# Designing a minibinder against ribonuclease VapC

The target is ribonuclease VapC from Pseudomonadota.

Target sequence: MTLVVDASVACKWFIAEANTADAEALLVGGSLLLAPDLIVPEVCNVACLKLRRGEIASDQAAAMVDGLPDLFDELVPSVQLAGRAFAIASTLAHPAYDCFYLALAELRGMRLVTADRRLLGRLARTPWARLLVDLGNGAIGTS

Starting binder sequence: REERREQRESLKDFGDDFQEILEFVRVFYERRLRGADEDGARELRREKKRFLREFIRAFFSGDPEEFEEFLEKFDELKERNRRQ

Computed backbone of the complex, before any changes:
């Protein structure tokens, strides 16, 4: 099975949080995992913020940044997604970064697994809701 | 044994051990990918991904027994590297 993953899920691979077990199952469960390549700077920013807040150690933050890219079957260049991501973001009046994940899922006929409550809520009554899988709902891998 | 306890305590030196394992695995597969045909390269990339995913899971699980199990797999990879 092939899935798009966002930073809200990928960060759980390195940081114990709610639904860490669901994220671990996704990581080692044999699924093909894709993301836009912008997931790398996005996770880097999360690591920086959590390190500054004292929520993770410096070595843990470094491991998040260094270890992340090799976990994906494909990191899709954002340049290939930008036109569609912009169109989605304009339609939704929503930040463009999330829309790169939606664009990838749409263009590849895949679903986006996310733990982002705001994104799930924002898209619930839009055509893009069918692309989303809630990590915390436990329905991953049955599509 | 005492070696296993020392290895568990060495997990406190997290950053050095993490980087050492990650680099070894990257180099191991990079060398072999250079010589592989298309089918071999596909299998090597899949194997590397599976290995690194298990590494990350085991390392960040917080469970020393799971990480020791991973280290046995890492020892096997190191043996494979010596044999070429």
């Amino acid at each position: 099975m092939t899935l798009v993953v966002d930073a809200s899920v990928a960060c759980k691979w390195f940081i114990a949080e709610a639904n860490t077990a669901d994220a671990e199952a996704l990581l080692v469960g044999g699924s093909l995992l894709l993301a836009p390549d912008l997931i790398v700077p996005e996770v880097c920013n999360v690591a920086c913020l959590k390190l500054r807040r004292g929520e993770i150690a410096s070595d843990q933050a470094a491991a998040m940044v260094d270890g992340l890219p090799d976990l994906f079957d494909e990191l899709v260049p954002s340049v290939q997604l930008a036109g569609r991501a912009f169109a989605i973001a304009s339609t939704l009046a929503h930040p463009a970064y999330d829309c790169f994940y939606l664009a990838l899922a749409e263009l590849r006929g895949m679903r986006l697994v996310t733990a982002d409550r705001r994104l799930l809520g924002r898209l619930a009554r839009t055509p893009w809701a069918r692309l989303l899988v809630d990590l915390g709902n436990g329905a991953i891998g049955t599509s | 044994r005492e070696e296993r306890r020392e290895q568990r305590e060495s997990l406190k030196d997290f950053g050095d051990d993490f980087q050492e394992i990650l680099e070894f695995v990257r180099v191991f597969y990079e060398r072999r990918l250079r010589g592989a045909d298309e089918d071999g390269a596909r299998e090597l990339r899949r194997e590397k991904k599976r290995f690194l995913r298990e590494f990350i899971r085991a390392f960040f699980s917080g469970d020393p027994e799971e990480f020791e199990e991973f280290l046995e797999k890492f020892d096997e990879l190191k043996e494979r590297n010596r044999r070429q």

All structures and effects described here come from prediction rather than measurement, and real binding may differ.

## The L27–D73 patch and the neighboring target helix

What happens when the starting binder, our first parent, takes the mutation R53→K?

Result: Predicted binding is reduced. Binder R53 lies against target L27, L33 and L71, forms a salt bridge with D73, and hydrogen-bonds to the backbone of S31 and L71. Lysine keeps the salt bridge but loses L33 and the hydrogen bonds, probably because its amine cannot replace arginine's broad guanidinium group.

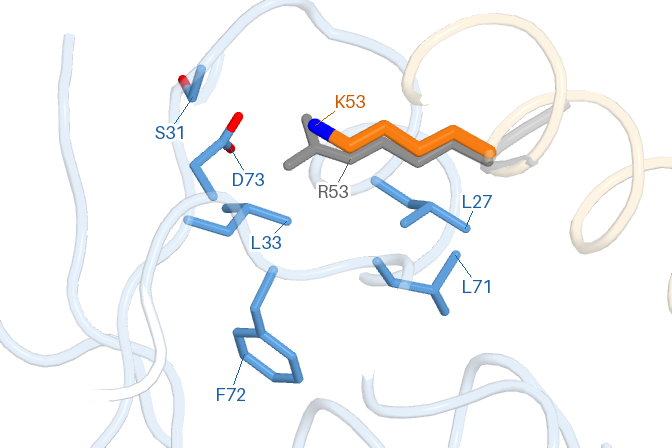
R53→K near target L27, S31, L71 and D73, with the old side chain gray, the new one orange and target residues blue. These views use one predicted model apiece and draw its polar contacts as dashes; the text goes by what most predictions agree on, which may be fewer bonds.

How does the combination F14→Y/R26→K/R53→K fare?

Result: The predicted effect is strongly negative. The binder shifts, and its Y14 loses phenylalanine's contact with target D59 and Q60. Binder K26 still pairs with target D70 but drops the hydrogen bond to D66's backbone, while K53 retains only target L27. Preserving charge does not necessarily preserve an interface.

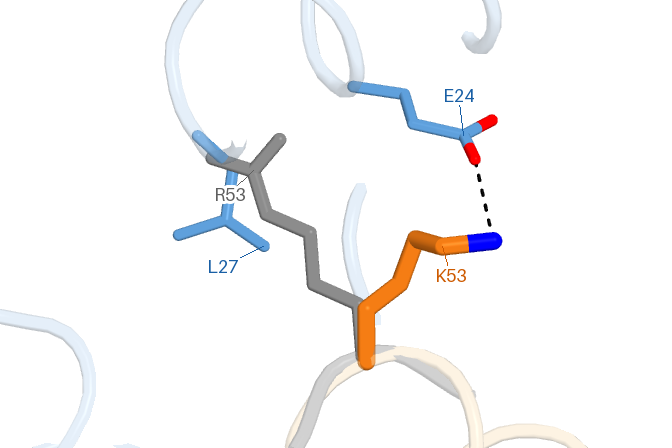
R53→K near target E24 and L27, with the parent overlaid on the new pose.

What does Q7→A/F59→L do?

Result: The pair is computed to be unfavorable. Binder position 7 has no lasting target contact in either form. Binder L59 grazes target D59, Q60 and A63, where phenylalanine made no steady contact, while binder F14 loses target Q60. These small differences do not clearly explain the outcome.

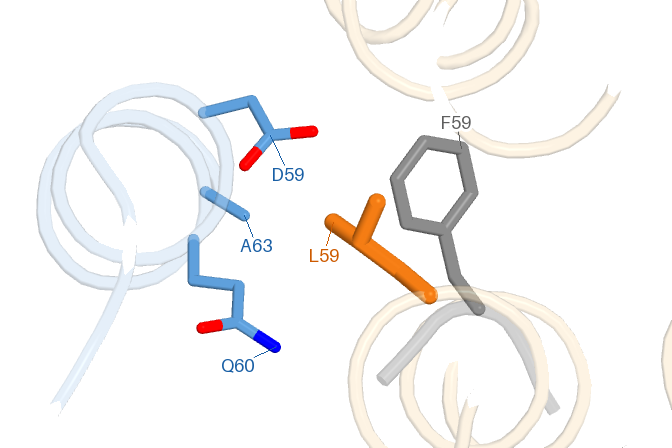
F59→L near target D59, Q60 and A63, with the parent overlaid.

Can the binder accommodate G15→R/R26→G?

Result: This design is predicted to be highly deleterious, and it cannot be placed reliably on the target. In the parent, the backbone of binder G15 hydrogen-bonds to target D59, and R26 engages target D66 and D70. Crowding at position 15, loss of the salt bridge at 26, or both could be responsible.

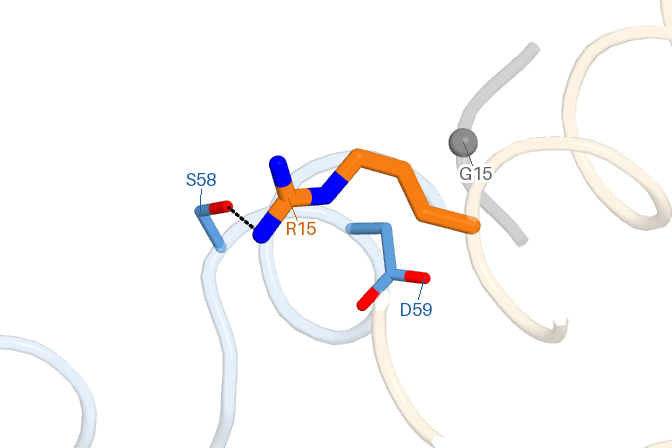
G15→R beside target S58 and D59.

What follows from L22→Y/R53→N/E54→D?

Result: The predicted effect is negative. Binder L22 rested against target D66; in the shifted pose, Y22 hydrogen-bonds to that residue's backbone and to D70, while binder R26 loses its bonds to both. Binder N53 touches target L27 and V28 without arginine's polar contacts, and D54 loses a faint contact with V28. The new hydrogen bonds seem not to repay these losses.

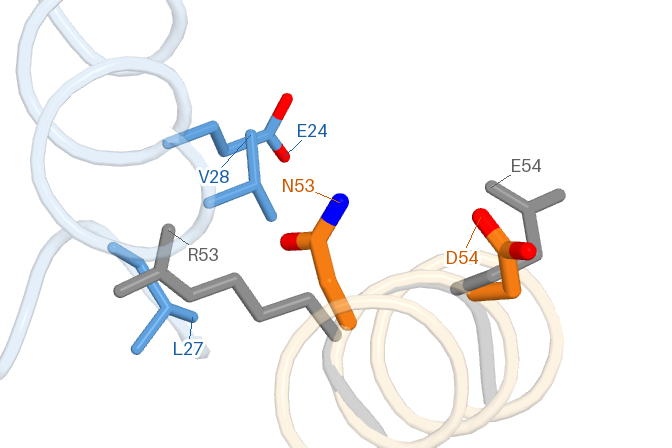
R53→N/E54→D near target E24, L27 and V28, with the parent overlaid.

## The surfaces around target F14, Q60 and D70

What if hydrophobic residues are exchanged for others, as in F18→L/I56→M/F60→W?

Result: Predicted binding is greatly reduced, and no dependable pose emerges. In the parent, binder F18 covers target A63 and G67, I56 nestles among target W13, F14, L27 and L71, and F60 meets target F14. Shape probably matters here as well as hydrophobicity, though no single mutation can be blamed.

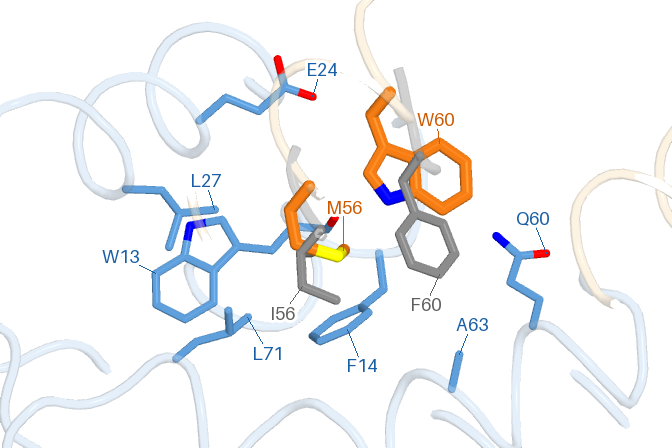
I56→M/F60→W among target W13, F14, L27, Q60 and L71.

Does S61→G make a difference?

Result: It is predicted to be neutral, so the parent stays. Serine and glycine at binder position 61 both only brush target E24, suggesting that the hydroxyl contributes little.

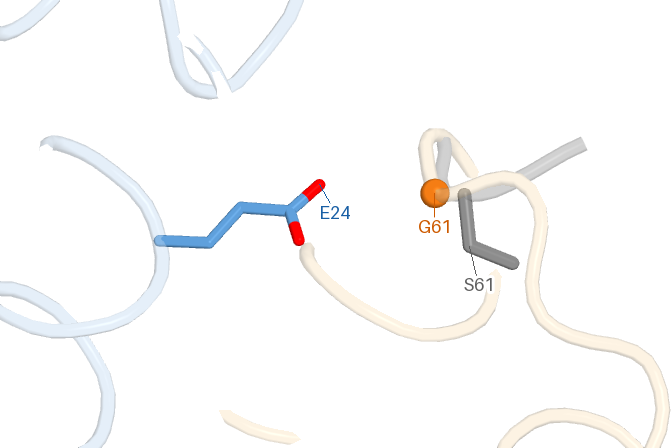
S61→G near target E24.

How does the interface respond to R26→E/K48→E/L52→E?

Result: The change is computed to be unfavorable. Binder R26 and K48 both formed salt bridges with target D70, and L52 leaned against it. Now E48 makes no lasting contact, while E26 and E52 put negative charge beside that aspartate. Repulsion and lost ion pairs probably outweigh the new hydrogen bonds from binder K49 to the target backbone.

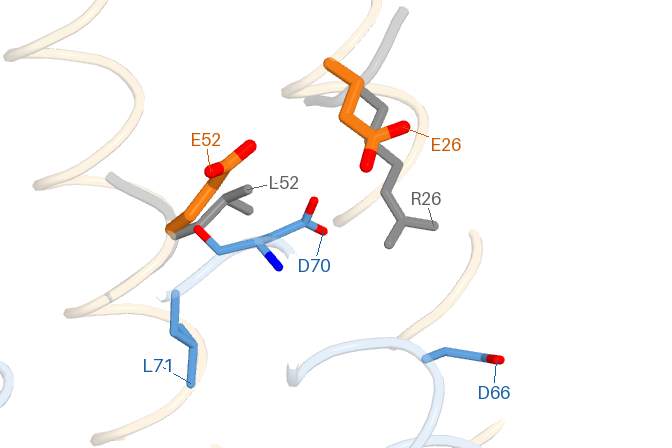
R26→E/L52→E near target D66, D70 and L71.

What comes of F14→S/F59→L?

Result: Predicted binding is improved, and this design becomes the parent. Binder S14 gives up phenylalanine's contact with target D59 and Q60, while binder L59 settles against Q60 and forms a backbone hydrogen bond with it. The pose shifts: binder L22 gains target G67, R53 now lies by target E24 and V28, and K49 engages target L27, S31 and D73. Since F59→L was also in an unfavorable design, the smaller residue at 14 may let it fit, but neither mutation is tested alone.

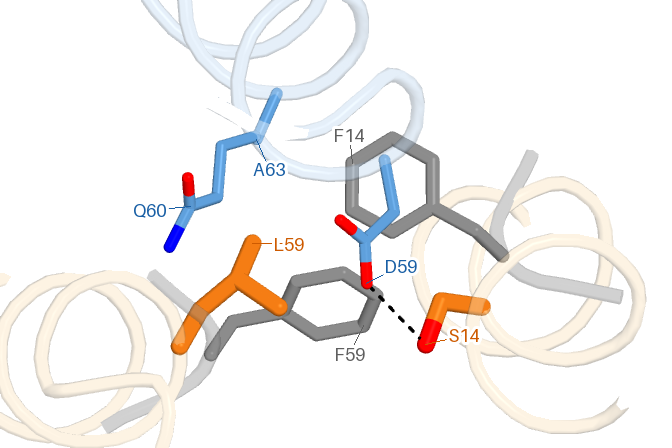
F14→S/F59→L near target D59, Q60 and A63, with the preceding parent overlaid.

What is the effect of I56→P on this new parent?

Result: The mutation is predicted to be strongly deleterious. Binder I56 contacts target F14 and L71; in a shifted pose, proline touches W13, F14 and L27 but not L71. Proline also lacks the backbone NH that a helix needs, so it may distort the binder's third helix.

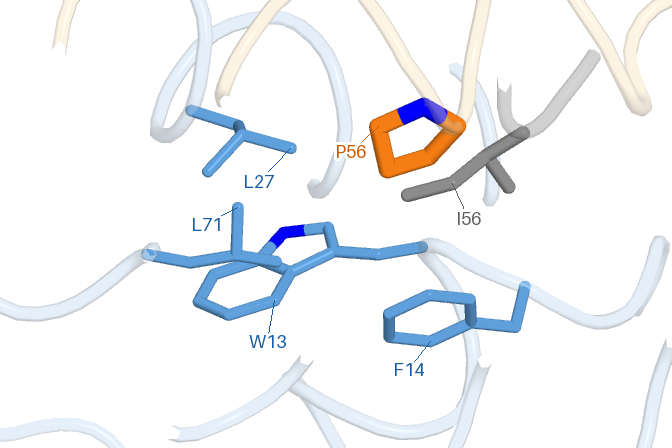
I56→P among target W13, F14, L27 and L71.

What about reversing charges with K49→E/R53→E?

Result: The predicted effect is severely negative, leaving no trustworthy bound arrangement. Binder K49 paired with target D73 and hydrogen-bonded to the backbone of S31, while R53 lay against target E24 and V28. Glutamates would probably be repelled by D73 and E24.

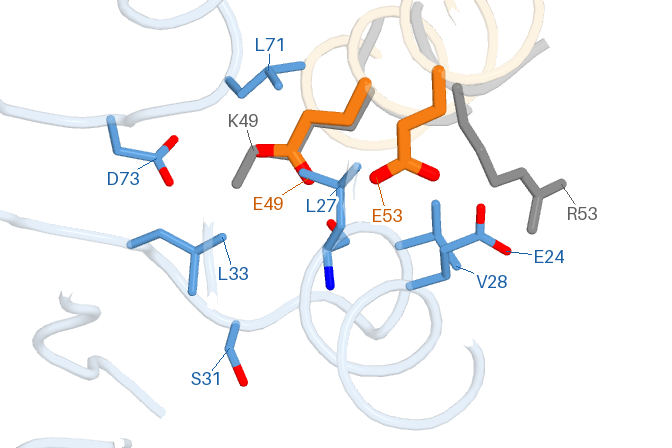
K49→E/R53→E overlaid on the parent's pose, near target E24, V28, S31 and D73.

How does G62→L, in a binder loop, turn out?

Result: It is computed to be very unfavorable. Glycine's faint contact with target Q60 disappears, and binder L59 no longer rests on Q60 either. That seems little for so large an effect; perhaps the loop needs a backbone conformation that glycine adopts more easily.

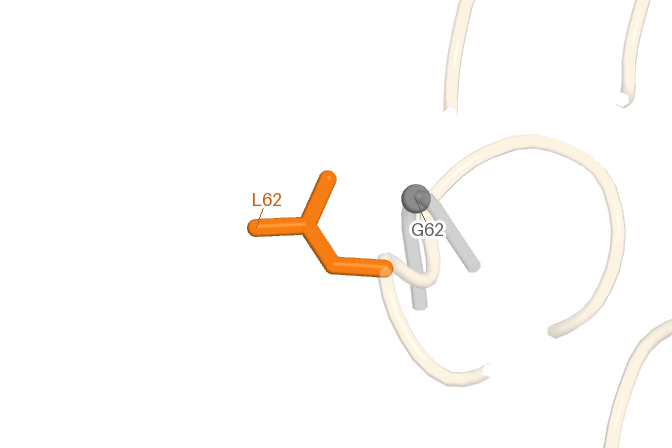
G62→L with the parent overlaid and no target residue close enough to draw.

## The target helix carrying E24, L27 and V28

What does R53→L do here?

Result: The mutation is predicted to be beneficial and is carried forward. Leucine keeps arginine's contacts with target E24 and V28 and adds L27, while binder R46 gains a hydrogen bond to V28's backbone. In this pose arginine no longer has its original polar contacts, so a nonpolar side chain plausibly suits L27 and V28 better.

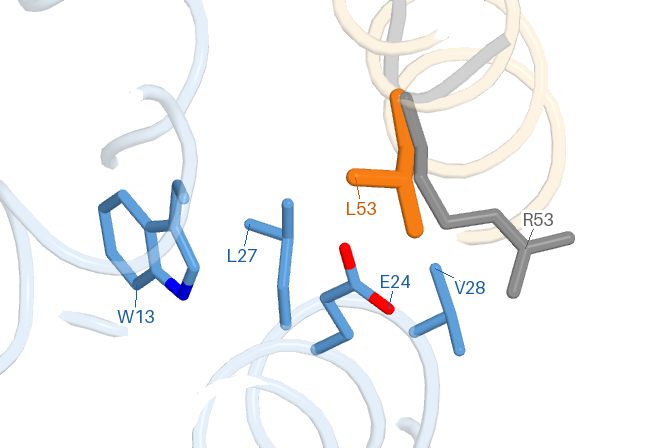
R53→L near target W13, E24, L27 and V28.

And R50→K/E54→G/F55→L?

Result: The predicted effect is positive, making this the new parent. Binder K50 touches target V28 as arginine did, and positions 54 and 55 have no steady target contact before or after. Binder K48 even loses its salt bridge with target D70. The contacts do not explain the gain or single out a mutation.

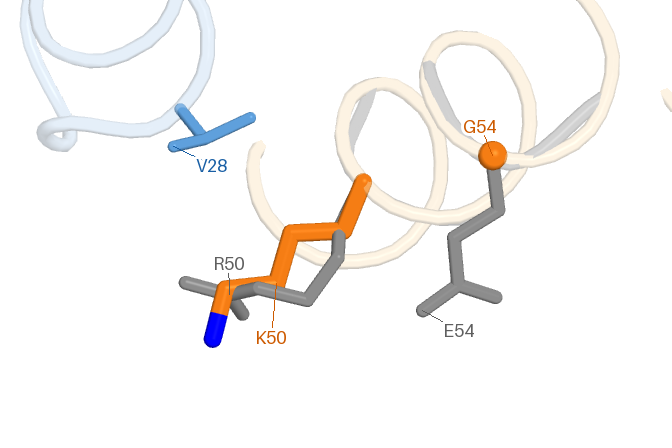
R50→K/E54→G near target V28.

How does F18→Y/L53→K compare with that parent?

Result: Predicted binding is reduced. Binder Y18 adds a hydrogen bond to the backbone of target A63 but loses G67, as does binder L22. Binder K53 touches target E24 and V28 but gives up leucine's contact with L27. Either mutation may weaken a close nonpolar fit.

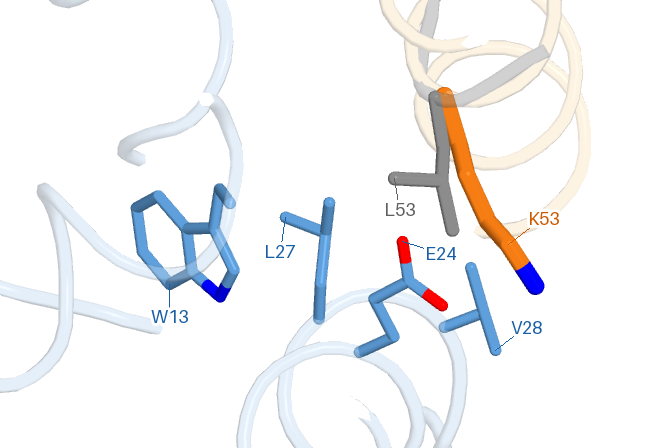
L53→K near target W13, E24, L27 and V28.

Where does K50→W/L52→R lead?

Result: The pair is computed to be highly unfavorable, and the binder's placement becomes uncertain. In the parent, binder K50 rests on target V28, and L52 on target D70 and L71. Arginine might seem a good partner for D70, but it could be too long and polar beside L71, or tryptophan could crowd V28.

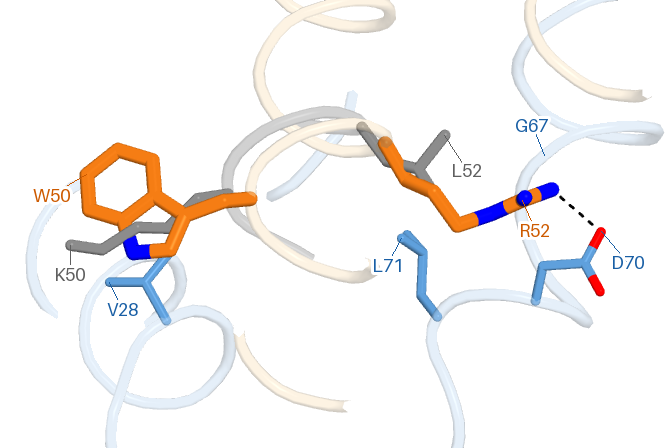
K50→W/L52→R near target V28, G67, D70 and L71.

## The rim near target D59 and the F14–L71 patch

What does adding a methyl group through G15→A do?

Result: Predicted binding is essentially unchanged, and the parent is retained. Binder G15 only skims target D59; alanine makes fuller contact, apparently fitting without adding much.

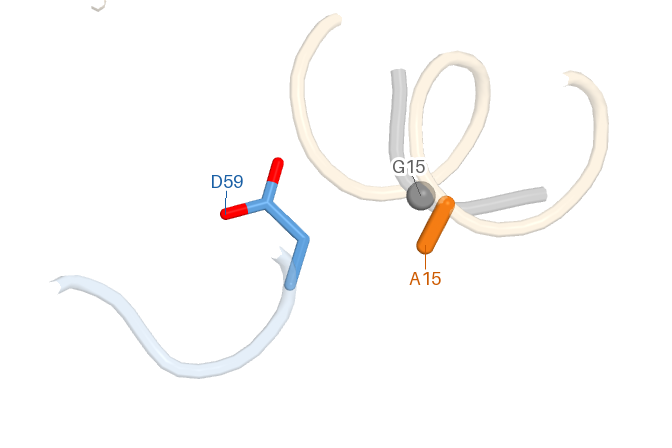
G15→A beside target D59.

Does K12→R matter?

Result: The predicted effect is neutral, and the mutation is not kept. This binder loop position keeps its charge and has no lasting target contact with either residue.

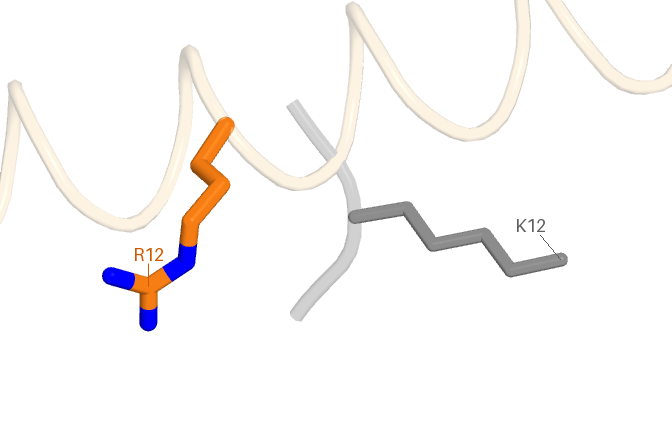
K12→R with the parent overlaid and no target residue close enough to draw.

How does the binder fare with I56→D?

Result: Predicted binding is sharply reduced. Aspartate still touches target F14 but loses L71, and binder F18 and L22 both lose target G67. Burying a charge in this nonpolar patch is probably costly, and a restored salt bridge between binder K48 and target D70 does not compensate.

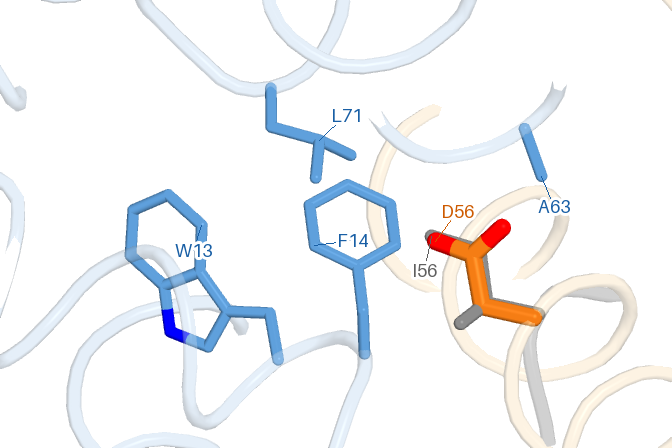
I56→D among target W13, F14, A63 and L71.

## The whole interface

The best design carries F14→S/R50→K/R53→L/E54→G/F55→L/F59→L. Its predicted binding is greatly improved over the start, and its interface is modelled with confidence.

Final binder sequence: REERREQRESLKDSGDDFQEILEFVRVFYERRLRGADEDGARELRREKKKFLLGLIRALFSGDPEEFEEFLEKFDELKERNRRQ

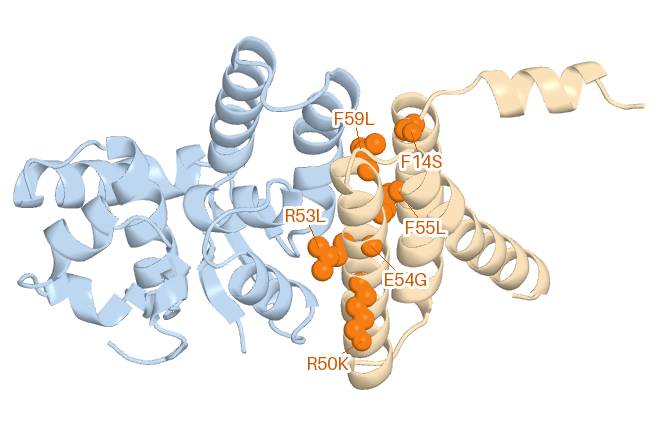
The final complex, with the target pale blue, the binder pale orange and side chains that differ from the start as orange spheres.

The predictions favor a nonpolar center with well-matched shapes. Binder I56 meets target F14 and L71, L52 meets D70 and L71, and F60 meets F14, Q60 and M64. Binder F18 and L22 cover the target helix from A63 to D70. In the final pose, leucine suits binder position 53, beside target L27. Binder L59 against target Q60 is favored in combination with a small serine at binder position 14.

Around this center, the predictions favor positive side chains facing the target's acids: binder R26 with D70, R45 and K49 with D73, and R57 with E24. Binder Q19 adds a hydrogen bond to target D66. Binder positions 12, 15 and 61 tolerate the modest mutations tried.

The predictions argue against proline or aspartate at binder position 56 and against replacing loop G62 with leucine. They also disfavor designs that put glutamates opposite target E24, D70 or D73, or that reshape several central hydrophobic residues at once. A new hydrogen bond alone is a poor guide, since several unfavorable designs gain one.